The target is the bacterial UPF0301 protein DRQ39_01985.

Target sequence: MAISLKNHFLIAMPSLNDTFFYHSVIYLCEHDDEGAMGLIINRPTQIMLDELLAHININCDSAPPKTTPILFGGPVQKSQGLVLHDSAGNWNSSKQISDHIFLTTSTDILKTIGTDEGPKHTLVALGYAGWGAGQLEQEIADNSWLTVAANDDILFHTPSKQRWQAAATLLGIDINLISDMVGHA

Starting minibinder: SNSSRLQREIEENAEDFLEVALEEAAKRGVSPDAMVRRFAERFREQGFHKLAEALLRAYFDNR

Structure prediction before any mutation:
């Protein structure tokens, strides 16, 4: 059984033939024997989050404008909305990825963004990247991706244009020391 | 040739990561030599031995 890379960043090598993934960083939401699914987190679109929220929320005057672009999450189902966030709320299509990270694909979460009932931090994307069975593992073996454990600050507190560099800096951190705080390697 | 093309791509990747390593070293106030070696070790841990060698060459051969 392959080790799952769920809740990891994939850091694109420039040697990839796919120009959509040049210098991309992907947050991996699913990884198992049947394949993988992730979101490109450093490709902003022209659509701003506050524009989307204003369109959906008739009287949304309580939250400051969020001038954060909606991201291009990948080439699969380019009109599919996906929200990474930090709340264990009751949305219609929600999945827990890690202790602190959730993925919601139903639109009911959008009306809660910026409210007390909604998540504190969100990342909104259109479309996703997909891999079939064994495909991601082969691409890693072919030197297409470096991997690092995901970091909440990069997802929610780092501007999208800085996320590739921020994820790459994690290569300089001894993750064994961090994860092994009570022991020695 | 495919071998020459692959080697150039590895060296271009190494230059991108060298920039990251040097900027992070400066930001944290640590030795660039140490940071570059840490990146190379991480590459080796993930099986990217040619990339690790290219990173070390990009940094140390230009000093």
């Amino acid at each position: 059984m392959a080790i799952s890379l769920k809740n990891h960043f994939l850091i694109a090598m420039p040697s990839l033939n796919d120009t959509f993934f040049y210098h991309s960083v992907i947050y991996l939401c699913e990884h198992d024997d049947e394949g993988a699914m992730g979101l490109i987190i450093n490709r902003p679109t022209q659509i701003m989050l506050d524009e989307l929220l204003a369109h959906i929320n008739i009287n949304c005057d309580s939250a400051p404008p969020k001038t954060t672009p909606i991201l291009f999450g990948g080439p699969v189902q380019k009109s599919q909305g996906l929200v990474l966030h930090d709340s264990a709320g009751n949305w219609n299509s929600s999945k827990q990825i890690s202790d602190h990270i959730f993925l919601t694909t139903s639109t009911d979460i959008l009306k809660t963004i910026g409210t007390d009932e909604g998540p504190k931090h969100t990342l909104v994307a259109l479309g996703y990247a997909g891999w079939g069975a064994g495909q991601l593992e082969q691409e890693i073996a072919d030197n297409s991706w470096l991997t690092v454990a995901a970091n909440d600050d990069i997802l929610f507190h780092t501007p999208s244009k800085q996320r590739w560099q921020a994820a790459a800096t994690l290569l300089g951190i001894d993750i064994n020391l961090i994860s092994d705080m009570v022991g020695h390697a | 040739s495919n071998s020459s093309r692959l080697q150039r791509e590895i060296e271009e990747n190494a230059e991108d990561f060298l920039e990251v390593a040097l900027e992070e070293a400066a930001k944290r106030g640590v030795s660039p030599d140490a940071m570059v070696r840490r990146f190379a070790e991480r590459f080796r841990e993930q099986g990217f031995h040619k990339l690790a060698e290219a990173l070390l060459r990009a940094y140390f051969d230009n000093r």

Each effect described here comes from how a structure prediction model rates the interface, so structures and outcomes alike are computed, not measured.

The binder mutant F48A ranks worse than the starting design. F48 sits in the loop after helix 2 and rests against target N143 and L146, whereas the alanine version cannot be placed reliably on the target. A methyl group is probably too small to cover the surface that the ring covers.

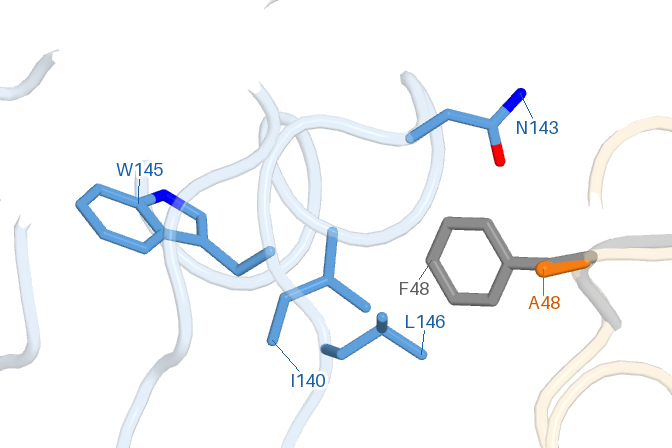
F48A overlaid on the earlier design's pose, with the old side chain in gray, the new one in orange and target I140, N143, W145 and L146 in blue. Each close-up shows one of several predicted models, with close polar atoms joined by dashes; a bond that most other predictions lack is treated as absent in the text.

F17T, in helix 1, is predicted to impair binding severely. Binder F17 lies against a hydrophobic patch formed by target M13, L146, W164 and L171. Threonine is short and partly polar, so it likely leaves this patch unfilled, and no dependable binding mode emerges.

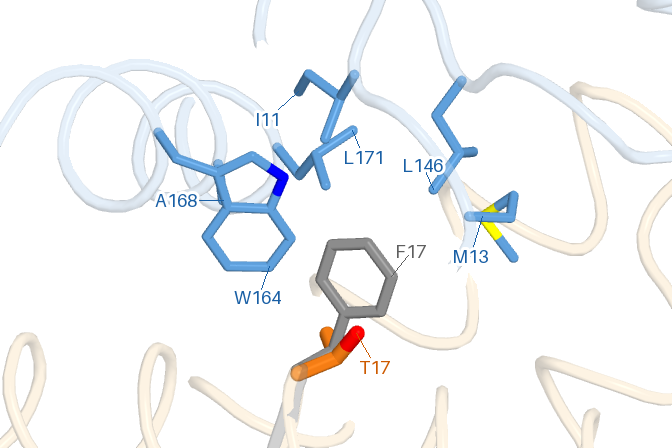
F17T overlaid on the earlier design's pose, among target M13, L146, W164, A168 and L171.

With R28N, late in helix 1, predicted affinity is lower. The arginine only grazes target G172 and I173, yet the binder's placement becomes uncertain without it. Such slight contact does not readily explain the loss.

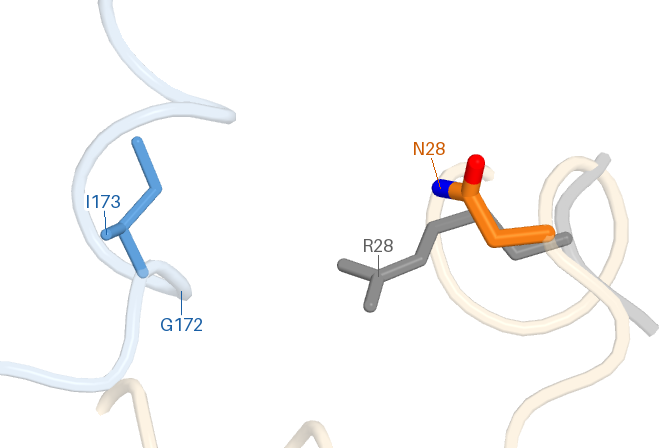
R28N beside target G172 and I173.

The double mutant R5Q and Q46I is a poorer predicted binder, with no reliable pose. R5, in helix 1, has no lasting contact with the target, while Q46, in helix 2, leans on target T147 and hydrogen-bonds to its backbone. Isoleucine's side chain cannot make that bond, which is a plausible cause, although neither edit is tested alone.

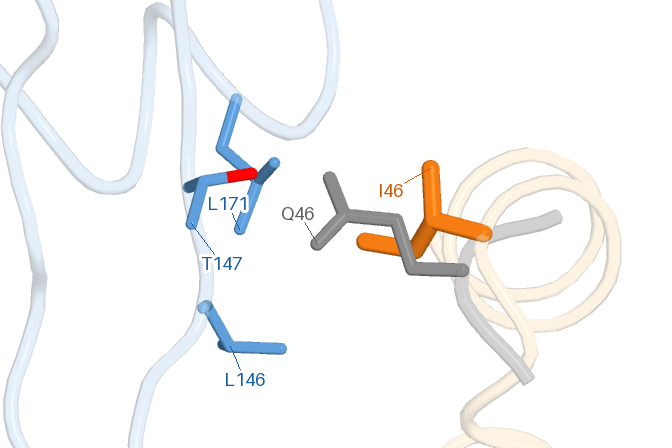
Q46I with target L146, T147 and L171.

Together, V30I and F48Y are predicted to improve binding. Position 30, in the loop after helix 1, makes no persistent target contact with either side chain. Y48 keeps the ring's contacts with target N143 and L146, adds M13 and W145, and hydrogen-bonds to the backbone of I140 and W145. Binder M35 also settles against target G172. The visible changes center on position 48, but the gain cannot be assigned to either edit. Both are carried forward in what is now the best design so far.

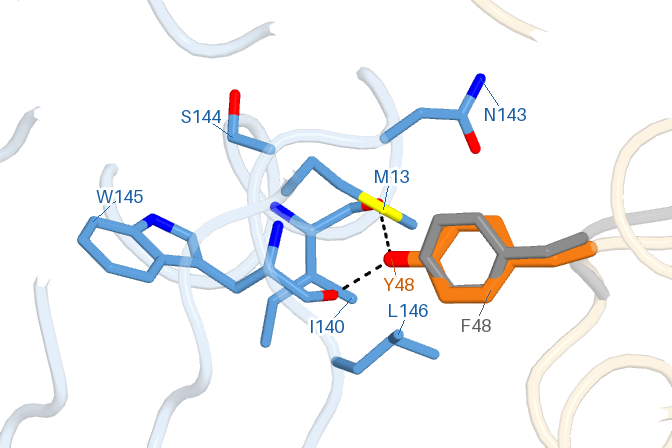
F48Y among target M13, I140, N143, W145 and L146.

E9S, in helix 1, is expected to reduce affinity relative to that design. The glutamate lies against target S15, which the shorter serine scarcely reaches, and binder Y48 also loses its packing against target W145. Position 9 may need a longer side chain to span the gap, and E9 stays.

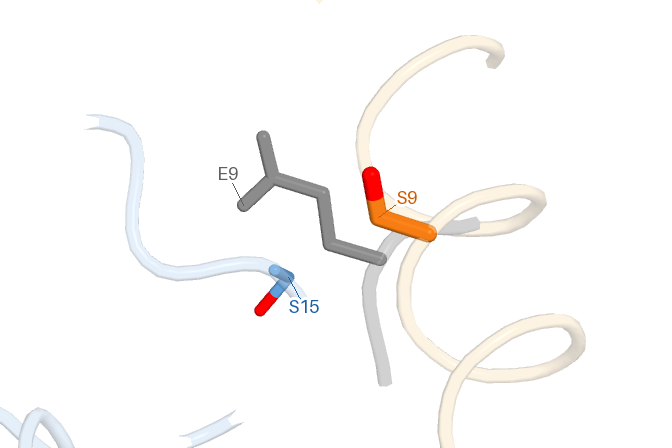
E9S next to target S15.

N13Y, one turn further along helix 1, ranks far better. The asparagine touches target P14 and hydrogen-bonds to S15. Tyrosine instead nestles among target A12, M13, P14, Y22, H23 and W164, with hydrogen bonds to the backbone of A12 and H23. Its advantage probably comes from pairing a large ring that fills the site with a hydroxyl that can satisfy backbone groups.

Nearby contacts shift too. Binder L6 and E9 take over from D16 and F17 against target P14, and binder E9 reaches target Y22, while binder E23 loses its hydrogen bond to target Q165. N13Y is kept.

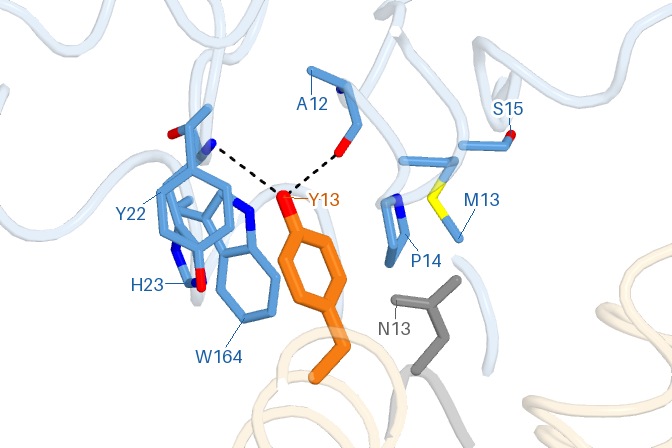
N13Y with target A12, M13, P14, S15, Y22, H23 and W164.

D16E leaves predicted affinity about the same. Either acid at this helix 1 position hydrogen-bonds to target H23 and touches W164. The extra methylene adds some packing against target H23 without evident benefit, so D16 remains.

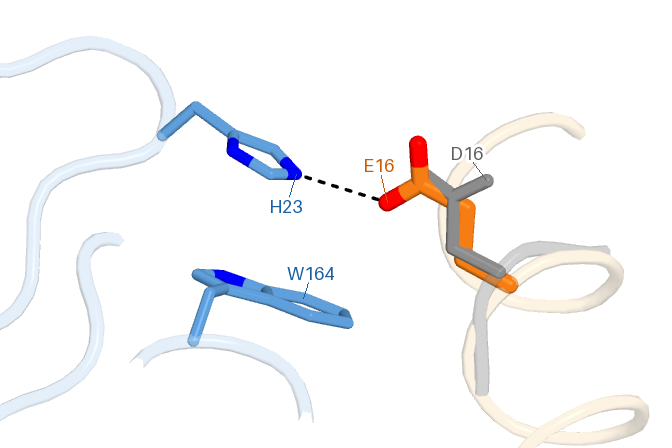
D16E beside target H23 and W164.

The V20Y mutant is a much poorer predicted binder. V20, in helix 1, fits against Q165, A168 and T169 on a target helix, and with tyrosine the model finds no convincing arrangement of the two proteins. The helices likely approach too closely here to admit a large ring.

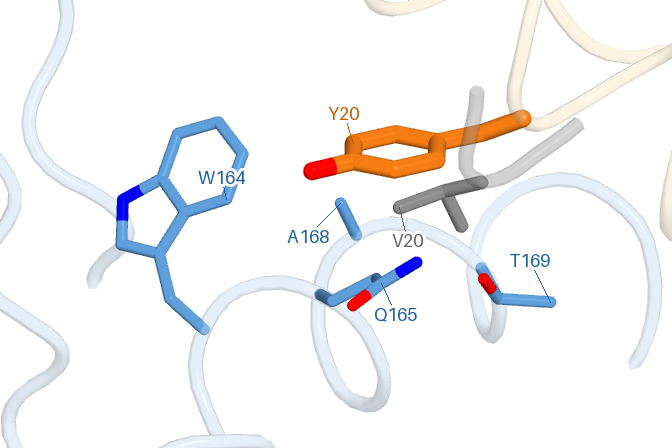
V20Y with target W164, Q165, A168 and T169.

N2S ranks about level with the best design so far and is not adopted. Neither asparagine nor serine engages the target from this position near the binder's N terminus, which fits the lack of effect.

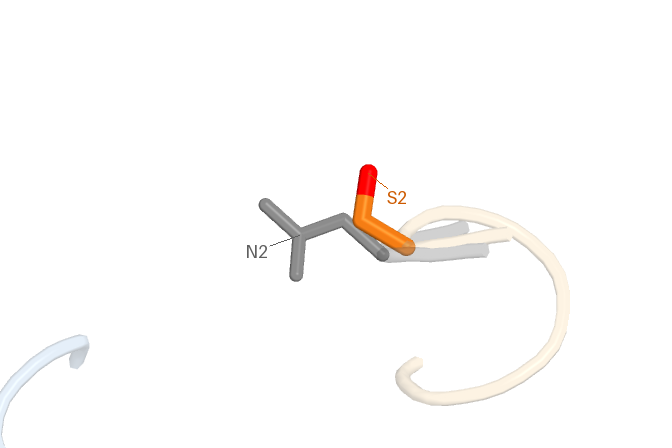
N2S, with no target residue near enough to be drawn.

F39N, in helix 2, is expected to reduce affinity sharply. The phenylalanine covers target L171 and G172, while the mutant has no well-defined position on the target. A leucine side chain and the exposed backbone of a glycine suit a broad nonpolar ring, and a small polar amide is probably a poor substitute.

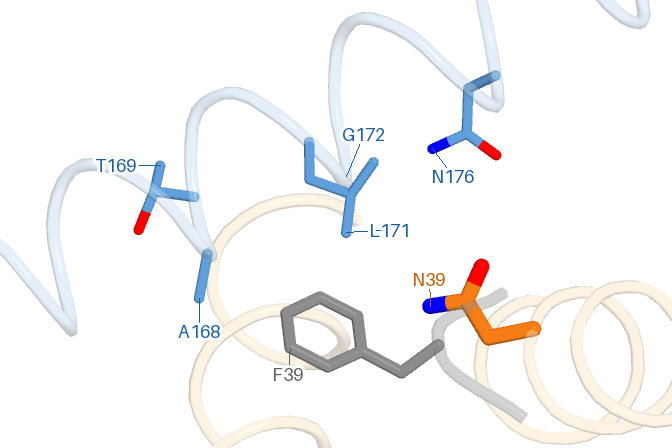
F39N near target A168, T169, L171 and G172.

Predicted affinity is higher with F43L, also in helix 2. Leucine touches the same target residues as phenylalanine, L146 and L171, and the differences appear elsewhere. Binder E24, I30 and R38 gain contacts with target I173, M181 and L177, respectively. Binder R28 and R42 lose hydrogen bonds to the target backbone at G172 and L170, and binder M35 leaves target G172. The smaller hydrophobic side chain may let the binder seat itself a little differently. F43L joins the best design so far.

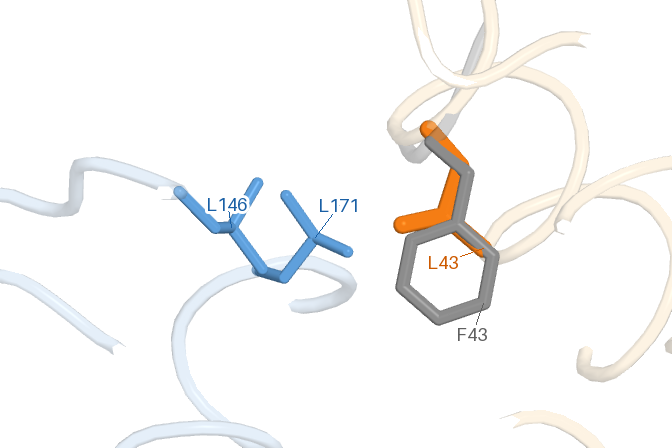
F43L beside target L146 and L171.

A34Q makes no appreciable difference to predicted binding. Alanine at this helix 2 position just brushes target M181, and glutamine is similarly marginal against target H184. The site appears peripheral, and A34 is retained.

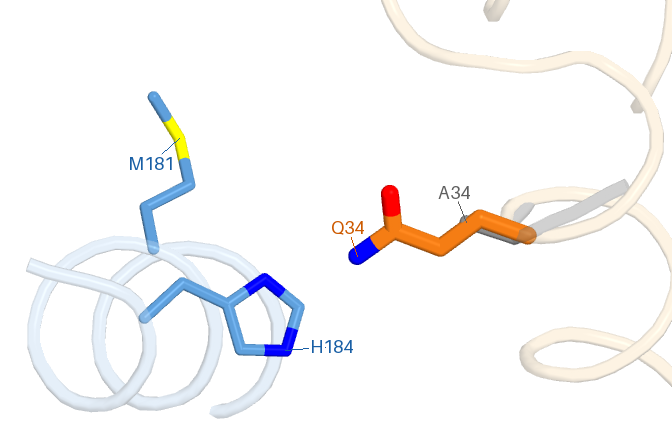
A34Q with target M181 and H184.

The mutant combining R28F and L43W ranks far worse and cannot be positioned with confidence. In the best design so far, binder R28 lies along target I173 and I178, and binder L43 meets target L146 and L171. Tryptophan may crowd a site where leucine already outranks phenylalanine. However, replacing R28 with asparagine is also unfavorable, so either edit or both could be responsible.

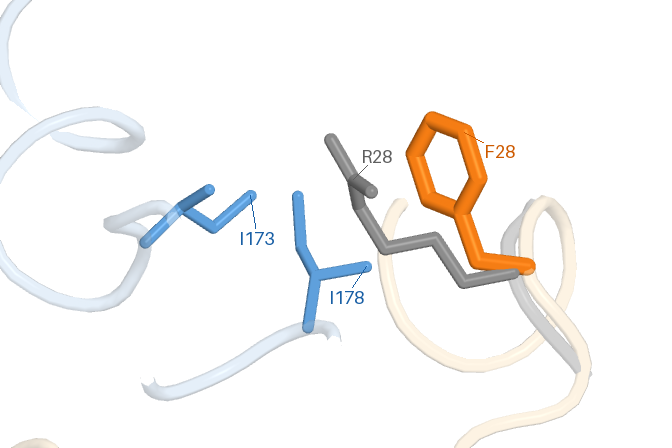
R28F overlaid on the earlier design's pose, near target I173 and I178.

With E9W, predicted affinity is essentially unchanged. Tryptophan preserves the glutamate's contacts with target P14 and Y22 and adds T19. Taken with the serine result, this suggests that reach matters more than charge at position 9 and that further bulk offers little. The edit is not kept.

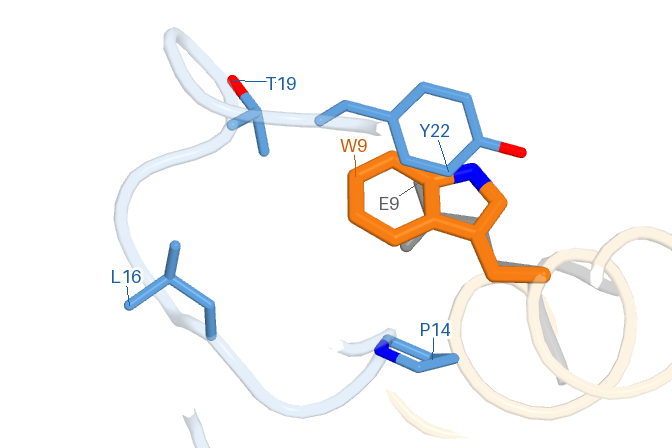
E9W among target P14, L16, T19 and Y22.

Y48F, which restores the original loop residue, is expected to enhance affinity. Tyrosine at this stage hydrogen-bonds to the backbone of target N143, W145 and L146. Phenylalanine gives up those bonds, keeps the packing against target M13, N143 and L146, and extends it to W145. The bonds may not repay the cost of stripping water from the hydroxyl. This also hints that V30I drives the gain of the earlier pair, though the design has changed in between. F48 is carried forward.

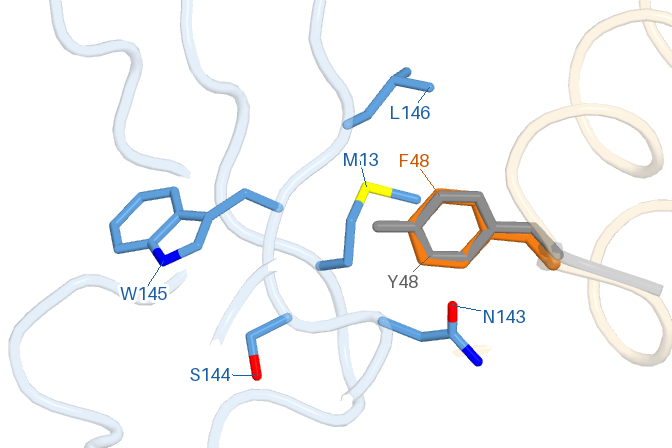
Y48F with target M13, N143, W145 and L146.

R38W, in helix 2, ranks about the same as the best design so far. The arginine forms a salt bridge with target D174 and touches L177. Tryptophan instead lies against target G172 and M181 and hydrogen-bonds to the G172 backbone. The two sets of interactions seem to balance, and R38 stays.

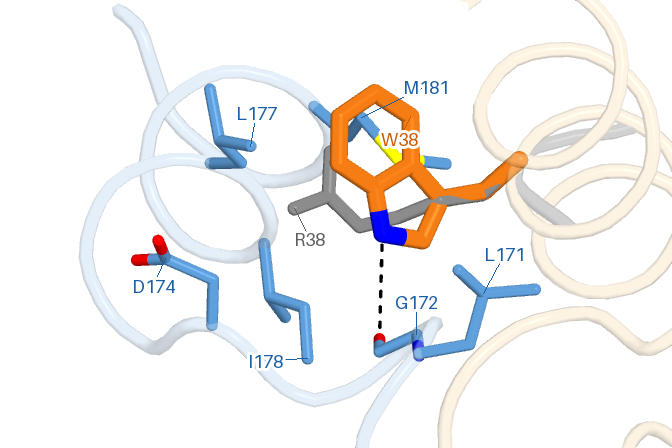
R38W near target G172, D174, L177 and M181.

The loop mutant G47T is neither a better nor a poorer predicted binder. Threonine retains glycine's backbone hydrogen bond to target N143 and adds one from its side chain. Binder R28 gains a hydrogen bond to the target G172 backbone, and binder I30 and F39 reach target I175 and A168. Meanwhile, binder E24 and R28 come away from target I173, and binder R38 from target L177. These changes may cancel out, and the edit is not adopted.

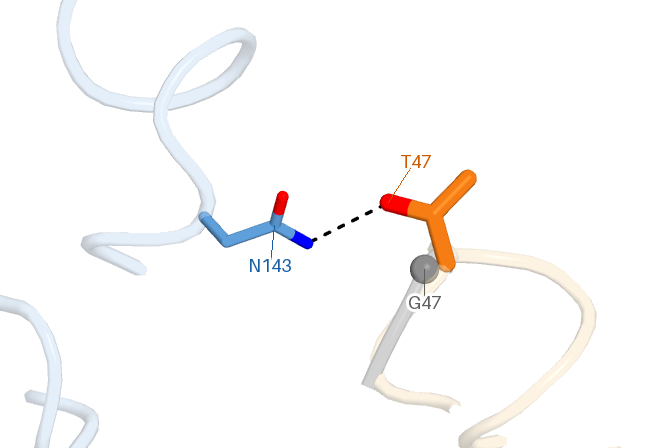
G47T next to target N143.

The best design overall is the one produced by Y48F. It differs from the start by N13Y, V30I and F43L, ranks far better, and has a confidently predicted interface.

Final sequence: SNSSRLQREIEEYAEDFLEVALEEAAKRGISPDAMVRRFAERLREQGFHKLAEALLRAYFDNR

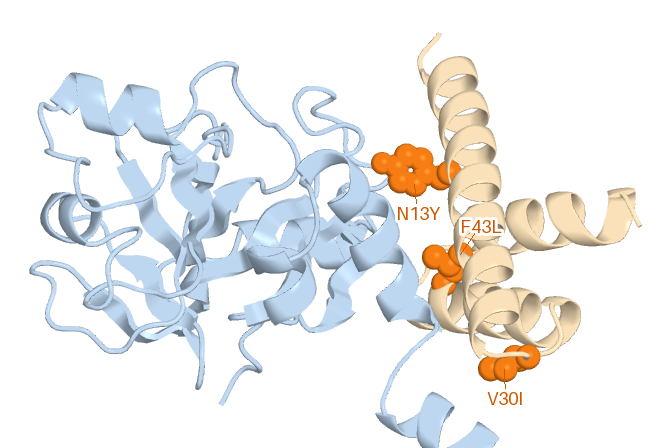
The whole final complex, with the target in pale blue, the binder in pale orange and the side chains that differ from the start as orange spheres.

For this target, the predictions favor a hydrophobic binding face with side chains sized to each site. The clearest gain comes from tyrosine at binder position 13, which packs among target P14, Y22 and W164 and bonds to the backbone of A12 and H23. Phenylalanine is favored at binder position 17, against target L146, W164 and L171, and at position 39, over target L171 and G172. At position 48, beside target M13 and L146, it outranks both alanine and tyrosine in single edits. More compact nonpolar residues suit the other central sites: valine at 20, facing the target helix around A168, and leucine at 43, against target L146 and L171.

Around this core, the favored design has a long side chain at binder position 9, arginine at 28, isoleucine at 30 and a glutamine at 46 that bonds to the target T147 backbone, although the last two are never tested in isolation. The predictions argue against small replacements for the rings at 17, 39 and 48, and against large rings at 20 and probably 43. Binder positions 2, 16, 34, 38 and 47 tolerate the edits tried, but an extra contact or hydrogen bond at the rim does not by itself raise predicted affinity.